# Reading a Greasy Helix Fringed with Lysines

How does a protein hold a surface that is oily in the middle and positively charged at the edge? The target is an exosome protein from an unclassified Nitrosopumilus, possibly shown here as a single domain. The site centers on a helix whose leucines want oily partners, while nearby lysines want negative ones. A loop beside it adds a proline and a glutamate. The binder is a nanobody, which must meet all of this with three variable loops (CDR1 to CDR3) and some framework.

Every structure and every verdict below comes from computation; nobody has measured binding here.

Target sequence: MNVVLEIGTKNYLDDLLCIKKHLSHMETLVGCHASYTLSEPSSKFGWTFFKLEFKSNLQISISEKFSDTLLKYQLNDESQTFAKFMGDYFLSRGCNVKINPVN

Starting binder sequence: QVQLQESGGGLVQPGGSLRLSCAASGRTSSSQLVSWFRQAPGKEREFVATADFRAGLIFYADSVQGRFTVSRDNAKNTVYLQMNSLKPEDTAVYYCAIVQDEGEDQFTHYWGQGTQVTVSS

Co-folded model of the target and the binder:
């Protein structure tokens, strides 16, 4: 089952480019290629939302590479843990997005 | 630097069509989005569409999905917005924009001057 995250942004084009850039860097780091998809945007109340879907190989490779960090989050479930980690990762790279798990 | 010039705006009846052009000149980046925005009087600027032509990604706002189409002519360095089934609520100044990664986590925005589209019965 592919992991799906909802991304919220107030600066859609900047954050879209930022997300694409740093997902490319992450794929290089963990040895994956073309292993995610991005959805059409939807806007509400001054926010823009879109979905980021990880293929299993990418999600697993990220989780293995950063297993020690993920253990420190101690959240309710693995989906929330992965979402929190990816949110922190993007924020650390200057992508000012809000991230929540969909599934 | 990138320079953008929109053209193709005008007055059209509801249900009609227009094609907008965005001619670009100047330095390009391998990592960029070419986008269309619009702004009606008294309203905030609204996203219409964006494309990463190198990645083959083209996304549209919900309000124009299925009616508007973005395309590119690489030979002319020109991006098009084909607008079909136009409605009065599409009335706005339409802007072409490019956002590109300049490196060092710096994004630069380039905007055209805009072209007026008026849909009126």
């Amino acid at each position: 089952m592919n992991v799906v995250l909802e991304i919220g942004t107030k600066n859609y084009l900047d954050d879209l480019l930022c997300i694409k850039k740093h997902l490319s860097h992450m794929e290089t780091l963990v040895g994956c290629h073309a292993s995610y998809t991005l959805s059409e945007p939807s806007s509400k109340f001054g926010w823009t939302f879109f979905k980021l879907e990880f293929k299993s190989n990418l999600q697993i490779s990220i989780s293995e590479k950063f297993s020690d960090t993920l253990l420190k989050y101690q959240l309710n479930d693995e989906s929330q843990t992965f979402a929190k980690f990816m949110g922190d990762y993007f924020l650390s790279r200057g992508c000012n997005v809000k991230i929540n798990p969909v599934n | 630097q990138v320079q953008l010039q929109e053209s193709g705006g005008g007055l059209v009846q509801p249900g009609g069509s227009l094609r907008l052009s965005c001619a670009a000149s100047g330095r390009t980046s391998s990592s960029q989005l070419v986008s269309w925005f619009r702004q009606a009087p008294g309203k905030e600027r609204e996203f219409v569409a964006t494309a990463d032509f190198r990645a083959g990604l083209i996304f549209y706002a919900d309000s124009v999905q299925g009616r508007f189409t973005v395309s590119r002519d690489n030979a002319k360095n020109t991006v098009y917005l084909q607008m079909n089934s136009l409605k009065p609520e599409d009335t706005a100044v339409y802007y072409c924009a490019i956002v590109q990664d300049e490196g060092e986590d710096q994004f630069t925005h380039y905007w055209g001057q805009g072209t007026q589209v008026t849909v009126s019965s």

Residues are numbered sequentially along each chain. In the starting model, the binder's Leu33, Val99 and Phe107 cover the target's leucines, Asp52 pairs with Lys20, and Asp101 pairs with Lys21. Phe59 and Phe47 reach the loop around Pro41. This is the first working design.

## 1. L33Q

Problem: Leu33, in CDR1, packs against the target's Leu13, Leu16 and Leu17. The change L33Q puts a polar amide there. Is it a help, a hindrance, or neither for binding the target?

Solution: A hindrance, and a large one, by prediction. The model no longer places the complex reliably, so Gln33 has no contacts worth reading. A likely reason is that a polar side chain pays a price for being buried among leucines. Leu33 stays.

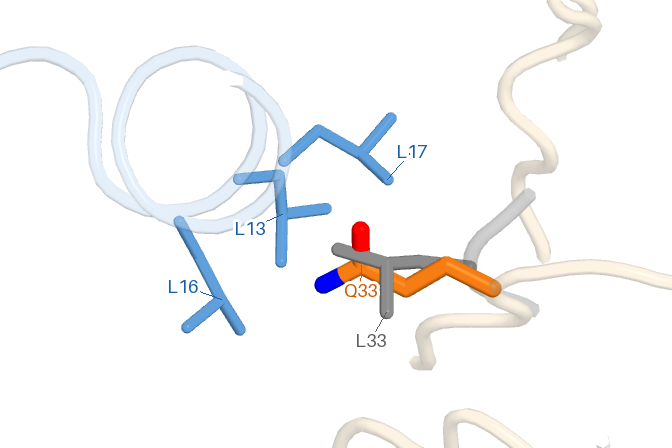
L33Q laid onto the earlier design's pose, near target residues Leu13, Leu16 and Leu17; the old side chain is gray, the new one orange and the target's residues blue. In every panel, a dashed line is a polar contact in that particular model; the text counts only contacts that most of the models share.

## 2. D101K

Problem: Asp101, in CDR3, packs on the target's Lys21 and forms a salt bridge with it. The change D101K reverses the charge. Can this variant out-bind the working design?

Solution: No, it is predicted to fall far short. No trustworthy placement emerges for Lys101. Two positive charges facing each other would probably repel, where the aspartate had attracted. Asp101 stays.

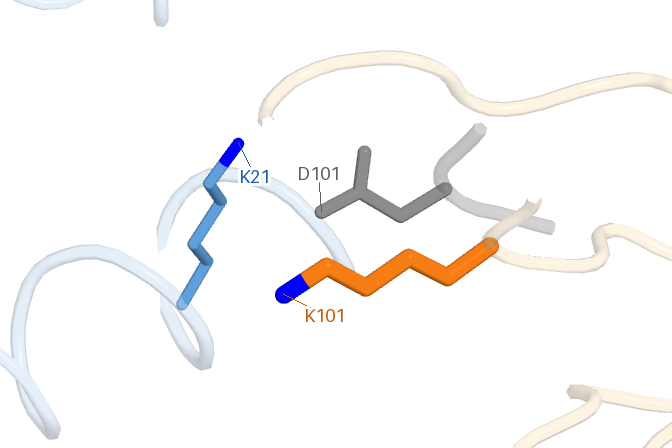
D101K laid onto the earlier design's pose, near the target's Lys21.

## 3. L33R and F107L

Problem: Two changes arrive together. L33R replaces the leucine that covers Leu13, Leu16 and Leu17 of the target. F107L trims a CDR3 phenylalanine that packs on the target's Asp14, Leu17 and Cys18. Does the pair strengthen or weaken the complex?

Solution: Weakens it, by a wide margin in the model. Neither new residue gets a dependable position. A charged arginine among leucines, close to a lysine, is a plausible culprit, but this round cannot divide the blame. Both changes are dropped.

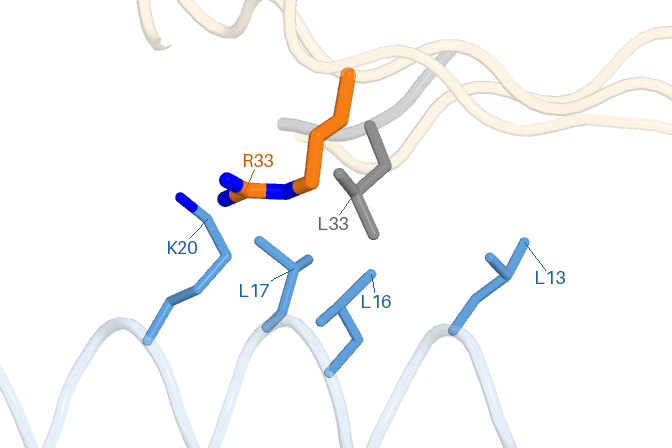
L33R laid onto the earlier design's pose, near the target's Leu13, Leu16, Leu17 and Lys20.

## 4. L57E

Problem: Leu57, in CDR2, makes only slight contact with the target's Lys20. The change L57E offers that lysine a negative charge. Would the complex be more or less stable?

Solution: More stable, the prediction says, by a plain margin. Glu57 now forms a salt bridge with Lys20, and the binder's Phe59 also packs on the target's Leu16. Opposite charges probably explain much of the gain, since leucine had little to offer a lysine. Glu57 joins the working design.

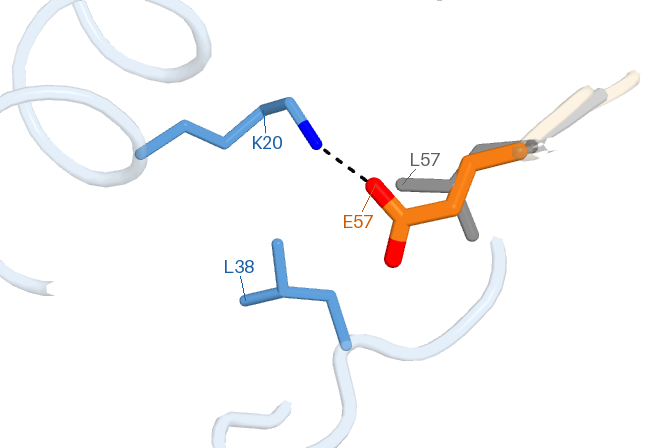
L57E beside the target's Lys20 and Leu38.

## 5. D52E

Problem: Asp52, also in CDR2, packs on Lys20 of the target and holds it in a salt bridge. The change D52E keeps the charge and lengthens the side chain by one carbon. A help, a hindrance, or neither?

Solution: A hindrance, predicted to be severe. The model loses its confident placement, and Glu52's contacts cannot be judged. The charge is unchanged, so the extra length is the natural suspect. Asp52 stays.

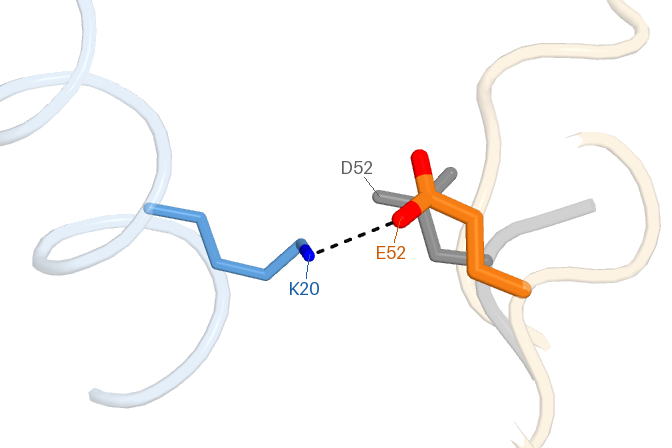
D52E beside the target's Lys20.

## 6. L33W and D52L

Problem: L33W swaps the leucine over Leu13, Leu16 and Leu17 for a large aromatic. D52L removes the acid that packs on and pairs with Lys20. Can the double variant out-bind the working design?

Solution: No, it is expected to fall far short. Neither Trp33 nor Leu52 is placed with any certainty. One change may add too much bulk and the other discards a charge, but together they leave the cause open. Neither is kept.

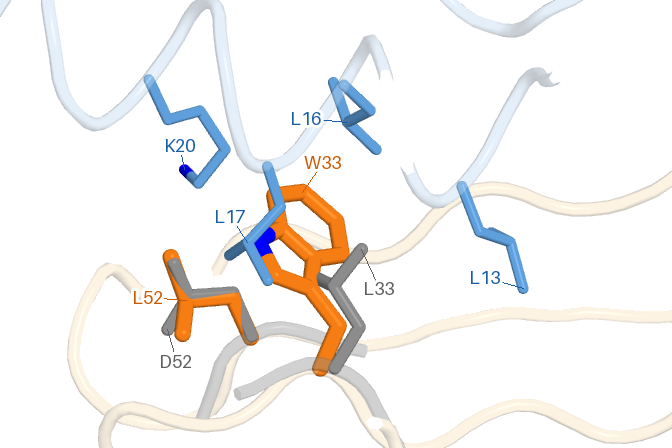
L33W and D52L laid onto the earlier design's pose, near the target's Leu13, Leu16, Leu17 and Lys20.

## 7. D52L

Problem: Now D52L comes alone, with Leu33 in place. Asp52 still packs on the target's Lys20 and bridges to it. Does the change strengthen or weaken the complex?

Solution: Weakens it, again by a large predicted margin. Leu52 has no reliable pose. So this change is enough to do the damage by itself, probably because leucine cannot answer a lysine's charge. That leaves the tryptophan of the previous round unjudged. Asp52 stays.

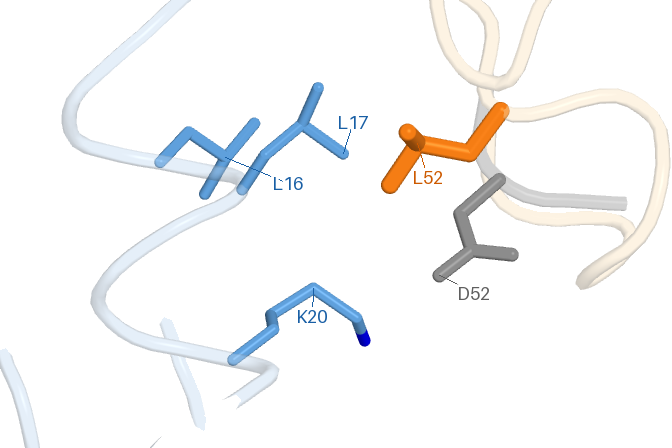
D52L near the target's Leu16, Leu17 and Lys20.

## 8. S31M

Problem: Ser31, in CDR1, only grazes the target's Leu17. The change S31M supplies a longer, oilier side chain. Would the complex be more or less stable?

Solution: Less stable, and by a lot, according to the model. The binding arrangement becomes uncertain, so no contact can be credited to Met31. Methionine suits leucine in polarity, which makes its size the likelier difficulty. Ser31 stays.

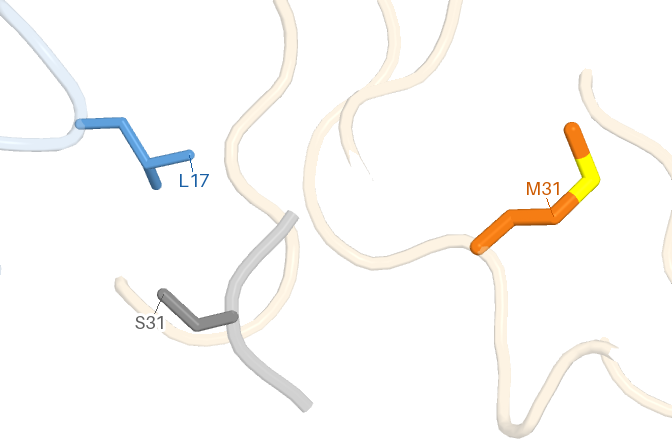
S31M laid onto the earlier design's pose, near the target's Leu17.

## 9. L33H

Problem: Back to Leu33 and its three target leucines, Leu13, Leu16 and Leu17. The change L33H brings a polar ring. A help, a hindrance, or neither for binding?

Solution: A hindrance, computed to be a large one. His33 is left without a settled place at the interface. As with glutamine, polarity in an oily setting is a reasonable explanation. Leu33 stays.

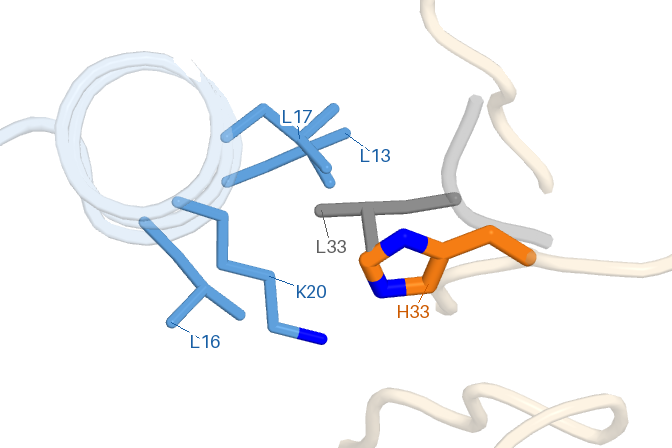
L33H near the target's Leu13, Leu16, Leu17 and Lys20.

## 10. D101E

Problem: Asp101 packs on the target's Lys21 and pairs with it. The change D101E preserves the charge on a longer side chain. Can it out-bind the working design?

Solution: No, it is predicted to fall short, though not disastrously. Glu101 still packs on Lys21 and keeps the salt bridge, but the binder's Phe107 no longer packs on the target's Asp14. Perhaps the longer acid disturbs its surroundings in CDR3. Asp101 stays.

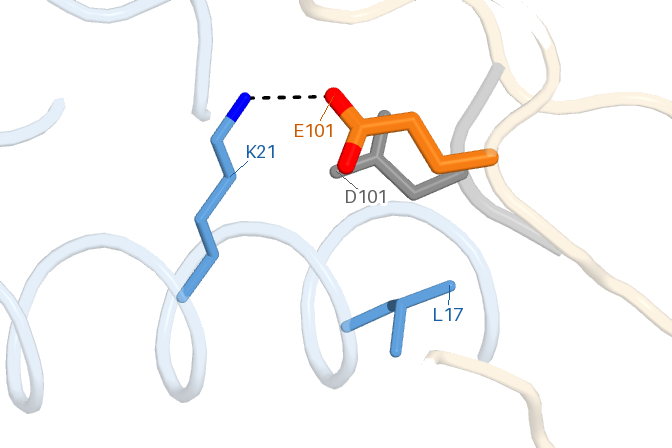
D101E beside the target's Leu17 and Lys21.

## 11. E57D

Problem: Glu57, gained earlier, forms a salt bridge with the target's Lys20. The change E57D shortens it by one carbon. Does this strengthen or weaken the complex?

Solution: Strengthens it, by a plain predicted margin. Asp57 makes the same salt bridge, so the listed contacts do not explain the gain. A shorter, less flexible side chain may lose less freedom on binding. Asp57 replaces Glu57 in the working design.

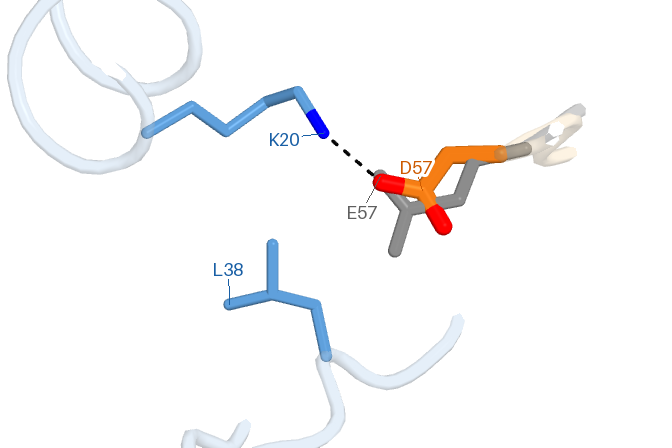
E57D beside the target's Lys20 and Leu38.

## 12. D52F

Problem: With Asp57 now alongside, Asp52 still packs on the target's Lys20 and bridges to it. The change D52F puts an aromatic ring in its place. Would the complex be more or less stable?

Solution: Less stable, with a large predicted drop. Phe52 finds no dependable pose. An aromatic ring can sit against a lysine, but it has no negative charge to pair with one, which probably matters here. Asp52 stays.

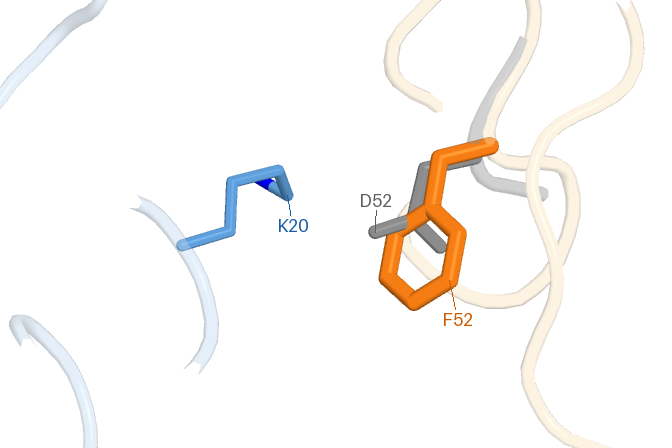
D52F beside the target's Lys20.

## 13. L33F

Problem: Leu33 packs on the target's Leu13, Leu16 and Leu17. The change L33F keeps the oily character and adds a ring. A help, a hindrance, or neither?

Solution: A hindrance, and by prediction a heavy one. Phe33 cannot be placed with confidence. Since phenylalanine is hydrophobic too, oiliness alone seems insufficient; size and shape probably count as well. Leu33 stays.

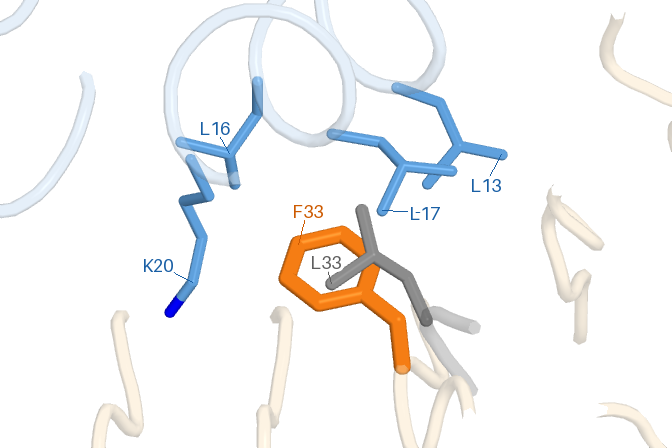
L33F near the target's Leu13, Leu16, Leu17 and Lys20.

## 14. Q32V

Problem: Gln32, in CDR1, brushes the target's Leu17 and little else. The change Q32V makes it smaller and oilier. Can the variant out-bind the working design?

Solution: No, the model expects it to fall short by a plain margin. Val32 holds no steady contact with the target, while the binder's Asp105 gains a hydrogen bond to the target's His22. That gain does not rescue the design, and the contacts do not really say why. Gln32 stays.

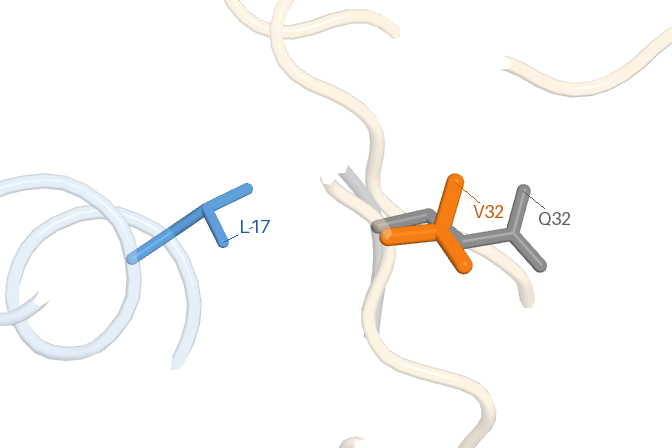
Q32V near the target's Leu17.

## 15. S31A and F107H

Problem: S31A trims a serine that only grazes the target's Leu17. F107H replaces a phenylalanine that packs on Asp14, Leu17 and Cys18 of the target. Do the two together strengthen or weaken the complex?

Solution: Strengthens it, the prediction says, by a plain margin. His107 hydrogen-bonds to Asp14 and packs on Asp14 and Leu17, while Ala31 still just touches Leu17. Elsewhere in the binder, Asp62 gains a hydrogen bond to the target's Ser42, and Asp101 now packs on Leu17. A polar ring beside an acid is a sensible match, but the two changes were not separated. Both enter the working design.

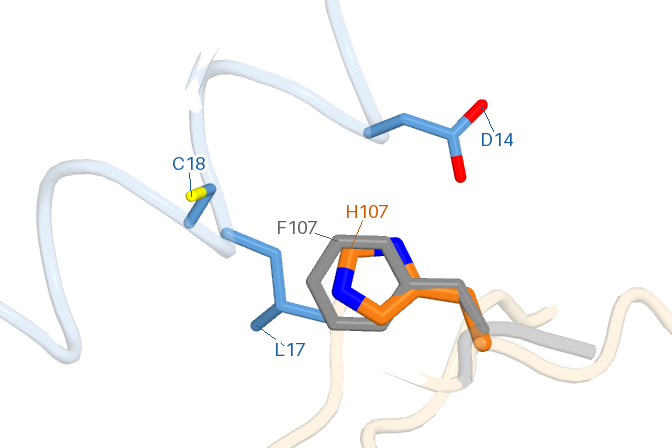
F107H near the target's Asp14, Leu17 and Cys18.

## 16. Q32R and D105M

Problem: Q32R gives a positive charge to a residue that lightly touches the target's Leu17. D105M removes an acid that sits loosely near Lys21, His22 and Arg93 of the target. Would the complex be more or less stable?

Solution: Less stable, by a large predicted margin. Arg32 does pack on Leu17, but Met105 finds no steady contact. The binder's Leu33 loses its packing on Leu16, and Asp101 loses both its packing on Leu17 and its salt bridge with Lys21. Losing an acid near basic residues may contribute, though the pair cannot be untangled. Neither change is kept.

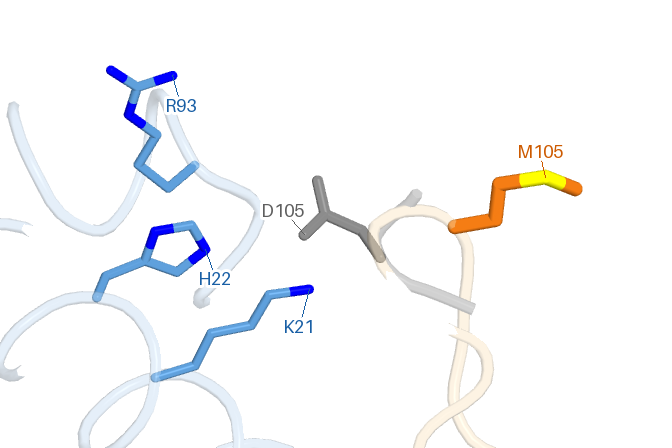
D105M near the target's Lys21, His22 and Arg93.

## 17. S35P and D105S

Problem: S35P stiffens a CDR1 position that barely meets the target's Leu13. D105S swaps the acid near Lys21, His22 and Arg93 for a small, neutral alcohol. A help, a hindrance, or neither?

Solution: A hindrance, in the model's estimate, of plain size. Yet Pro35 packs on Leu13, and the side chain of Ser105 hydrogen-bonds to the backbone of Arg93. The new contacts therefore do not explain the loss; giving up a negative charge near basic residues is one possibility. Both changes are dropped.

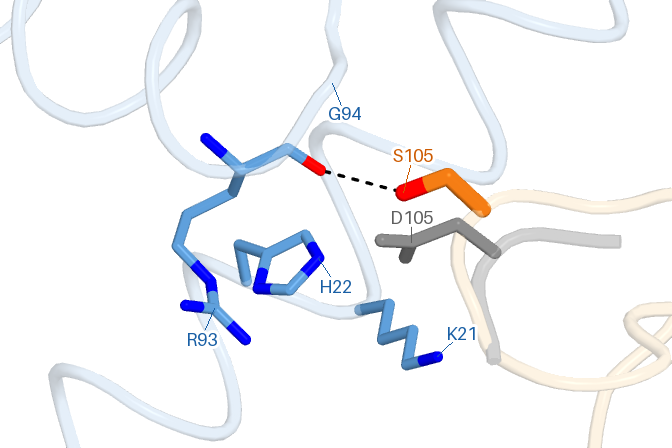
D105S near the target's Lys21, His22, Arg93 and Gly94.

## 18. S35G

Problem: Ser35 makes slight contact with the target's Leu13. The change S35G removes its side chain altogether. Can this variant out-bind the working design?

Solution: No, it is predicted to fall far short. Gly35 still lightly touches Leu13, and Val99 and Asp105 gain packing on the target's Asp14 and Arg93 respectively. But Thr50 no longer packs on Leu13, Asp101 no longer packs on Leu17, and Asp62 loses its hydrogen bond to Ser42. Glycine's flexibility may loosen the binder locally. Ser35 stays.

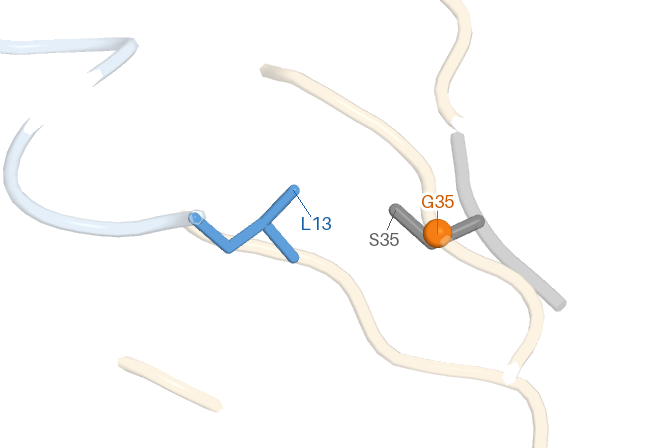
S35G near the target's Leu13.

## 19. I58K

Problem: Ile58, in CDR2, scarcely meets the target's Glu40. The change I58K offers that acid a positive charge. Does it strengthen or weaken the complex?

Solution: Does neither, by prediction; the two designs come out about level. Lys58 still only skims Glu40, and Asp62 loses its hydrogen bond to Ser42. An opposite charge probably helps little unless it engages its partner. The working design keeps Ile58.

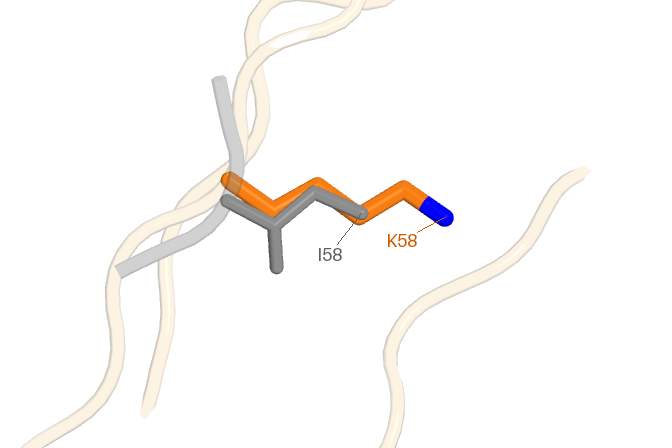
I58K, with no target residue close enough to be drawn.

## The design that remains

The best design overall is the one from round 15: the starting nanobody with S31A, L57D (reached by way of glutamate) and F107H. It is predicted to be far better than the start, with a confidently modelled interface.

Final binder sequence: QVQLQESGGGLVQPGGSLRLSCAASGRTSSAQLVSWFRQAPGKEREFVATADFRAGDIFYADSVQGRFTVSRDNAKNTVYLQMNSLKPEDTAVYYCAIVQDEGEDQHTHYWGQGTQVTVSS

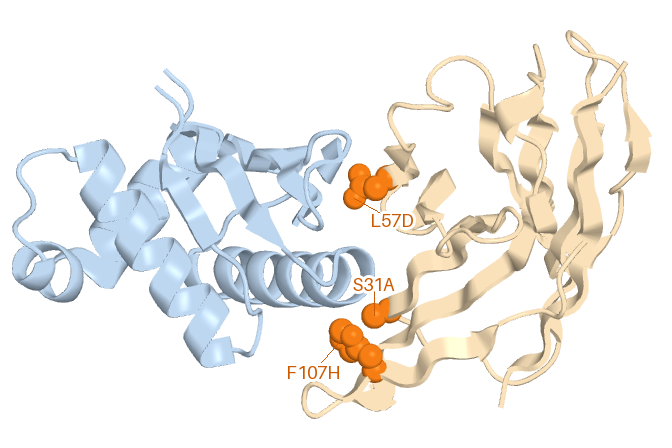
The whole final complex, with the target pale blue, the binder pale orange and the side chains that differ from the start shown as orange spheres.

## What this target wants from a binder

The predictions favor an oily center with acids around it. At position 33, leucine suits the target's Leu13, Leu16 and Leu17: glutamine, histidine and phenylalanine each fare far worse alone. Arginine and tryptophan also fail, but in company with other changes.

Lys20 favors two aspartates. At position 52, glutamate, leucine and phenylalanine all lose heavily; at 57, aspartate beats glutamate, which beats leucine. For Lys21, aspartate at 101 is preferred, with glutamate worse and lysine far worse. The charge matters, and so does the length of the side chain carrying it.

Near Asp14, histidine at 107 looks promising, but its gain came together with alanine at 31. Position 31 seems to want something small, since methionine is heavily penalized. At 35, serine is the safer choice: glycine does badly, and proline failed only alongside another change. Glutamine at 32 is favored over valine. Keeping the acid at 105 is prudent, though it was never tested by itself.

What to avoid, then, is polarity or extra bulk at 33, the loss or lengthening of the acids at 52 and 101, and trust in a new contact for its own sake. Several variants gained contacts and were still predicted to bind less well.